User: What surface does the nanobody cover on this target, a HigA family addiction module antidote protein from Pseudomonadota?

Target: MSREVALVHPGEILLKDWLEPLGISQYALANAIGVPRRRINEIVRGQRAISADTATRLGAFFDVDAQGWLALQAWGIG

Starting nanobody: QVQLQESGGGLVQAGGSLRLSCAASGSISSKNLVGWYRQAPGKQREFVAISGGIGIIYAGSVKGRFTISRDNAKNTVYLQMNSLEPEDTAVYYCNVYKDNVWYWGQGTQVTVSA

Expert: It covers a mostly hydrophobic patch of helices and loops, including target W18, L22, I24, A60, F61 and F62, with acidic D63 alongside. Binder L33 in CDR1 and I54 and I57 in CDR2 gather around target F61, while framework Y37 and F47 cover target L22 to I24. Numbering is sequential along each chain, with no antibody scheme. All structures and outcomes here are computed, and none is confirmed by experiment.

User: What does G53R+Y97K do to the binder?

Expert: This candidate is predicted to bind more tightly and becomes the working design. In CDR3, K97 keeps the tyrosine's contact with target W18 and adds hydrogen bonds to the backbone of F62 and D63, a good use of a long chain tipped with a donor. In CDR2, R53 rests against target A60 but gives up glycine's backbone hydrogen bonds with A60 and F61. Neither replacement can be credited alone.

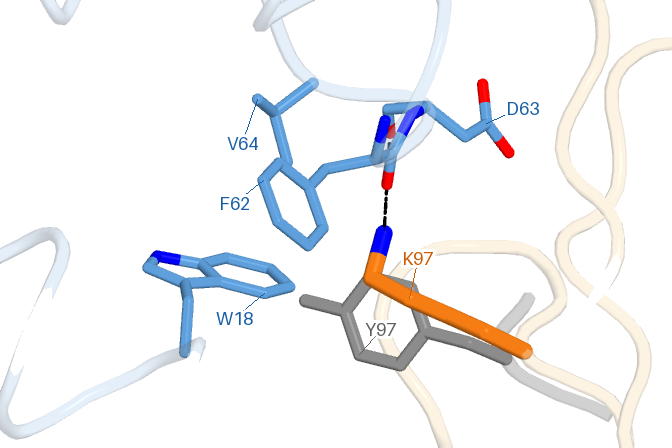
Binder Y97K beside target W18, F62, D63 and V64, with the old side chain gray, the new one orange and target residues blue. Here and below, any dashes link polar atoms that lie close in one sampled model; a bond that most other predictions lack is treated as absent in the text.

User: What about N32R+L33Y in CDR1?

Expert: Predicted affinity decreases sharply, so the pair is dropped. Binder N32 only grazes target D63, whereas L33 sits against F61 and F62. The candidate has no reliable placement on the target. Tyrosine may crowd those rings, but the arginine could also be responsible.

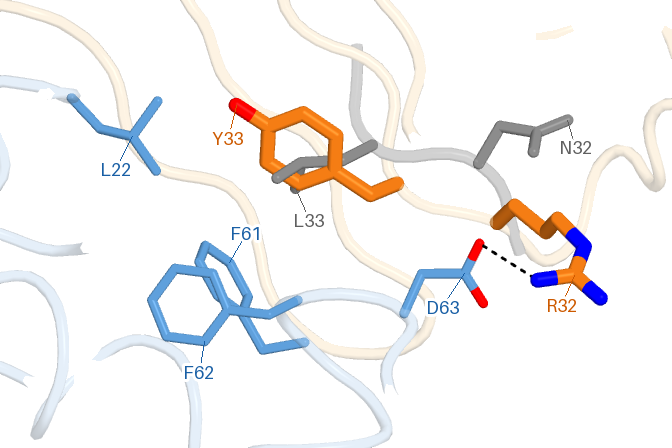
Binder N32R+L33Y with target L22, F61, F62 and D63.

User: How does G52S fare?

Expert: It is predicted to improve binding and is carried forward. This CDR2 glycine hardly reaches target F61, while serine fits against the ring, perhaps filling a small gap. The gain comes even though binder I50 loses contact with target L22, and binder I57 with target L29.

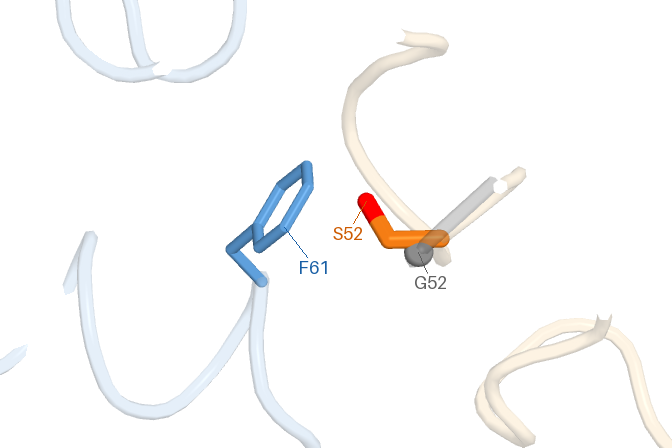
Binder G52S next to target F61.

User: And L33D+I54W?

Expert: The candidate is predicted to bind far more weakly and is set aside. In the working design, L33 meets target F61 and F62, and I54 lies against target I33, R57, A60 and F61. The altered nanobody sits differently, with D33 near the like charge of target D17 and W54 against target V8, I13 and L72. Added charge, added bulk or both may spoil the original hydrophobic fit.

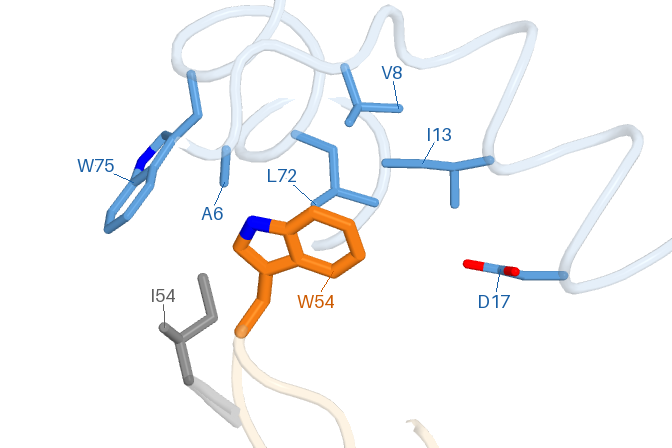
Binder I54W near target V8, I13, D17 and L72, with the old binder laid onto the new pose.

User: What happens with I50L?

Expert: Predicted affinity increases, and L50 joins the working design. Isoleucine at this CDR2 position touches target I24; leucine keeps that contact and also reaches F61. The two are the same size, so moving the branch farther from the backbone probably gives a better-fitting shape.

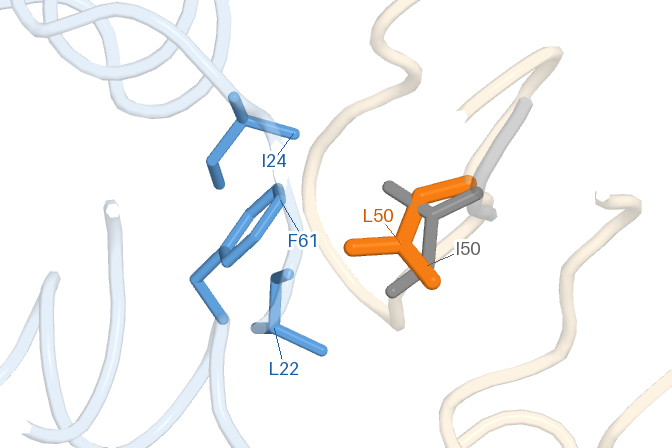
Binder I50L among target L22, I24 and F61.

User: What is the effect of S52T?

Expert: It is predicted to impair binding severely, so serine stays. S52 nestles against target F61, but with threonine the binding arrangement becomes uncertain. Taken with the glycine result, this suggests room for a small side chain but none for an extra methyl branch.

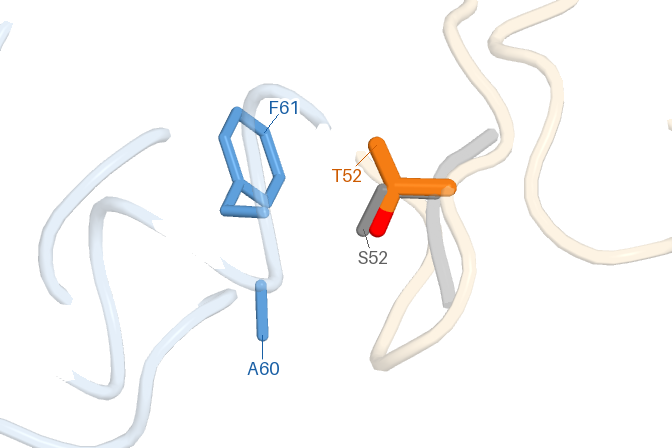
Binder S52T beside target A60 and F61.

User: Suppose L50I+K97Y restores two starting residues?

Expert: Predicted affinity falls steeply, and L50 and K97 remain. L50 contacts target I24 and F61, while K97 touches target W18 and bonds to the backbone of F62 and D63. No dependable arrangement emerges for the candidate. The direction agrees with the earlier gains, although the two reversions cannot be separated.

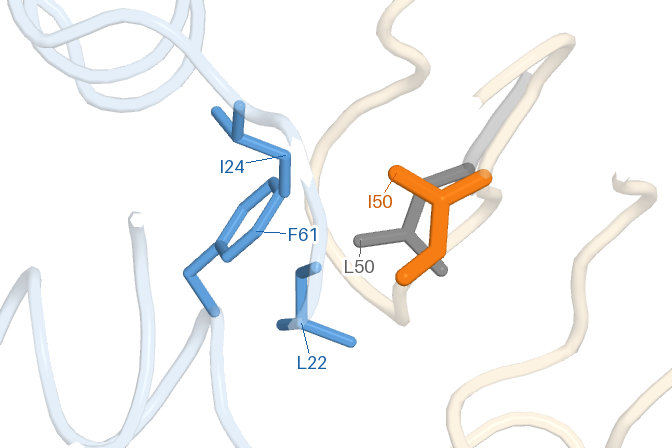
Binder L50I with target L22, I24 and F61.

User: How about I54M+I57M?

Expert: This pair is predicted to bind much more weakly and is not kept. Binder I54 covers target I33, R57, A60 and F61, and I57 covers target I24, A28, A32 and F61. Where the methionines would sit is unclear. They are also hydrophobic, so isoleucine's compact, less flexible shape may matter at one or both positions.

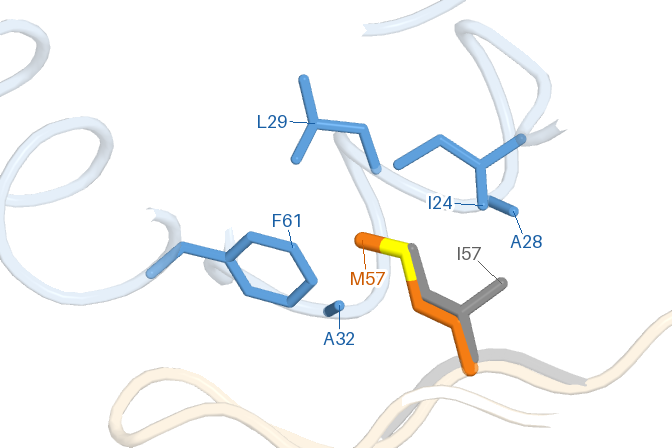
Binder I57M near target I24, A28, L29, A32 and F61, with the candidate laid onto the earlier design's pose.

User: What does N100R do?

Expert: Predicted binding is essentially unchanged, and the working design keeps N100. This CDR3 asparagine only brushes target D63 and V64, and arginine finds no lasting partner. Placing a positive charge near an acidic residue does not guarantee a salt bridge.

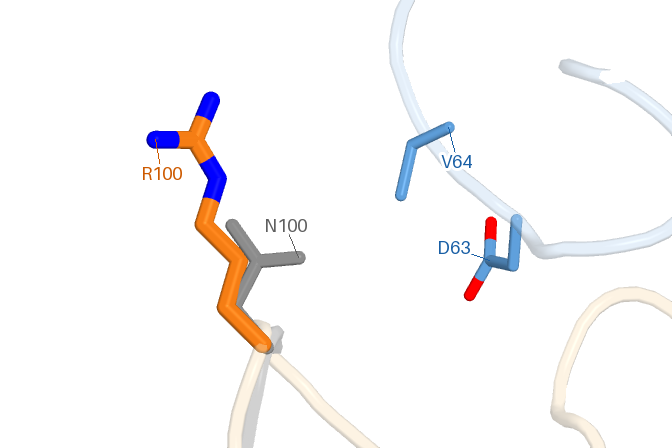
Binder N100R near target D63 and V64.

User: And G55R?

Expert: A large decrease in affinity is predicted, so glycine is retained. G55 in CDR2 makes only faint contact with target A32 and F61, and the arginine candidate cannot be placed with confidence. Those contacts do not explain the loss; the loop may need glycine's small size or backbone freedom.

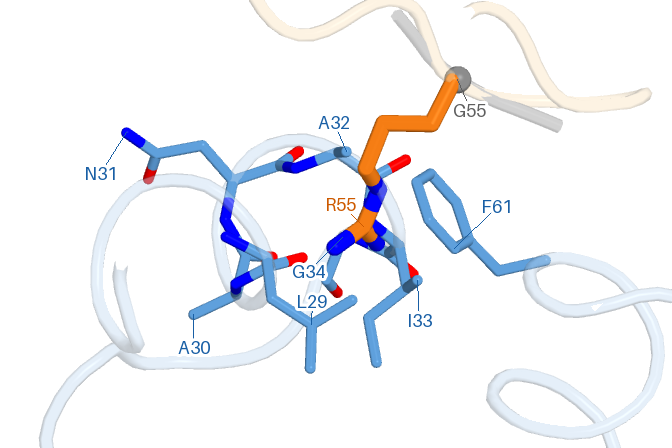
Binder G55R near target A32, I33 and F61, with the candidate laid onto the earlier design's pose.

User: What comes of R53S?

Expert: The candidate is predicted to bind more tightly and becomes the working design. By this stage R53 scarcely reaches target A60, whereas serine forms a hydrogen bond to its backbone. A short hydroxyl side chain seems better placed for that partner than a long, mobile arginine.

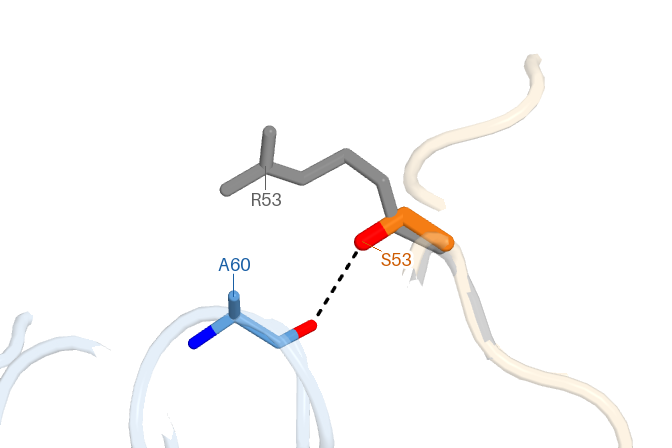
Binder R53S beside target A60.

User: How does N32D compare?

Expert: It is predicted to impair binding greatly and is discarded. Neutral N32 lightly touches target D63, but aspartate puts a negative charge beside another, making repulsion a likely cause. Neighbors shift too: binder L33 trades target F61 for D63, and binder L50 loses target I24.

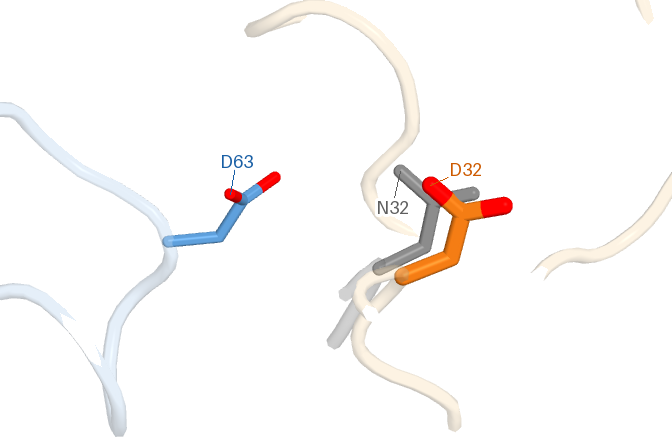
Binder N32D next to target D63.

User: What about I54W by itself?

Expert: Predicted affinity drops a long way, and I54 stays. Isoleucine's fit against target I33, R57, A60 and F61 gives way to an uncertain placement of the nanobody. Tryptophan is probably too large for this site, and it does harm even without L33D.

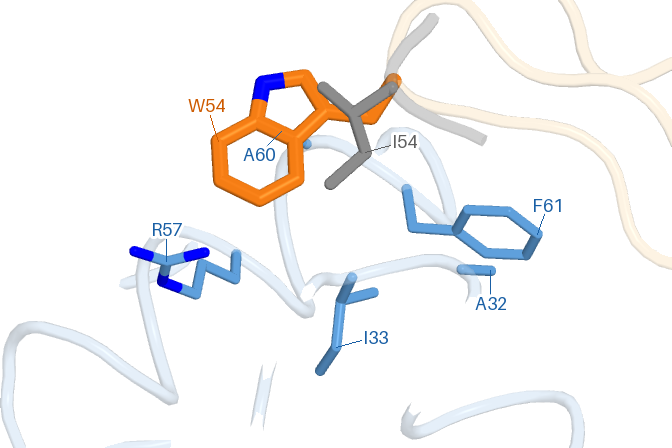
Binder I54W among target A32, I33, R57, A60 and F61.

User: What does S53T change?

Expert: This candidate is predicted to bind far more weakly, so S53 remains. The hydrogen bond to the backbone of target A60 disappears, leaving only a glancing contact. Threonine also has a hydroxyl, but its methyl group may stop that hydroxyl from turning toward the backbone.

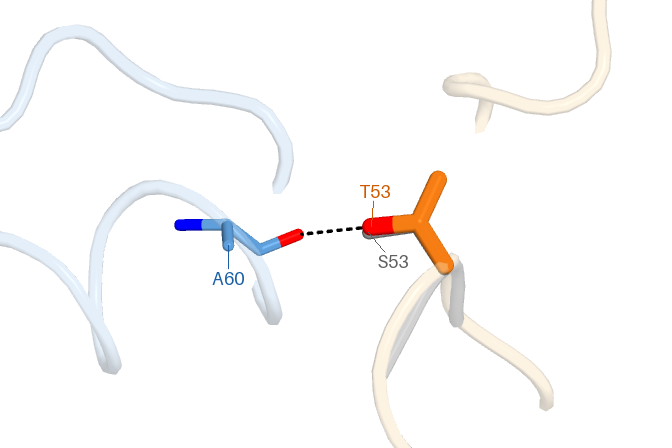
Binder S53T beside target A60.

User: And L33Y+I57L?

Expert: Together they are predicted to impair binding heavily, and neither is adopted. L33 leans on target F61 and F62, while I57 spans target I24, A28, A32, F61 and, once again, L29. The candidate yields no trustworthy contacts. Both candidates containing L33Y fare poorly, which casts suspicion on the tyrosine without isolating it.

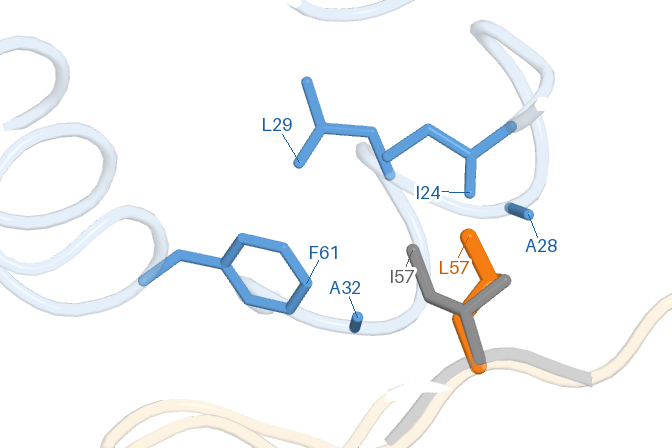
Binder I57L near target I24, A28, L29, A32 and F61, with the candidate laid onto the earlier design's pose.

User: How does K97Y+W102L in CDR3 fare?

Expert: Predicted affinity decreases greatly, leaving the working design as it is. K97 engages target W18 and the backbone of F62 and D63, and W102 lies on target L22; neither new residue can be located reliably. Losing lysine's hydrogen bonds, tryptophan's broad surface or both could account for the result.

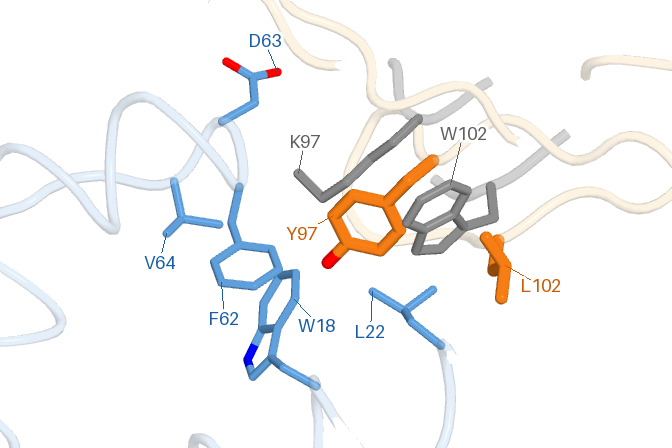
Binder K97Y+W102L with target W18, L22, F62, D63 and V64.

User: Which design is best overall?

Expert: The one carrying I50L+G52S+G53S+Y97K, which is predicted to bind much more tightly than the starting nanobody and has a confidently modelled interface.

Final nanobody: QVQLQESGGGLVQAGGSLRLSCAASGSISSKNLVGWYRQAPGKQREFVALSSSIGIIYAGSVKGRFTISRDNAKNTVYLQMNSLEPEDTAVYYCNVKKDNVWYWGQGTQVTVSA

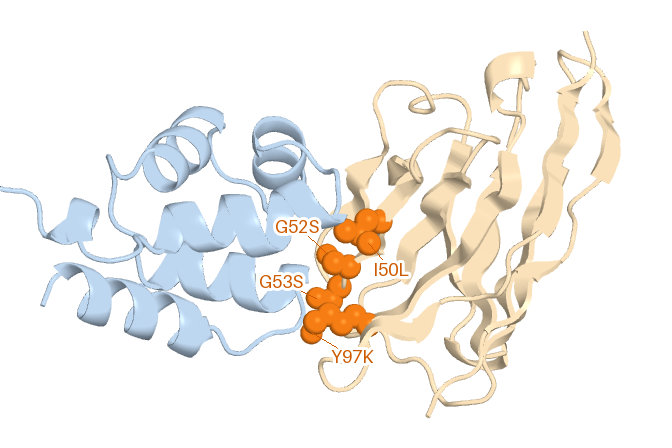
The whole final complex, with the target pale blue, the binder pale orange and side chains that differ from the start as orange spheres.

User: What does this target want from a binder?

Expert: The predictions favor closely fitted aliphatic side chains around target F61: leucine at binder positions 33 and 50, and isoleucine at 54 and 57. They favor serine at 52 for a snug contact and at 53 for a hydrogen bond to the target backbone, with glycine kept at 55. The best design also uses K97 to reach the backbone of target F62 and D63, and aromatic Y37, F47 and W102 to cover target L22 to I24, though none of these is tested alone.

They argue against threonine at binder positions 52 and 53, tryptophan at 54, arginine at 55 and a negative charge at 32, beside target D63. Paired replacements also suggest avoiding charge or extra bulk at binder position 33.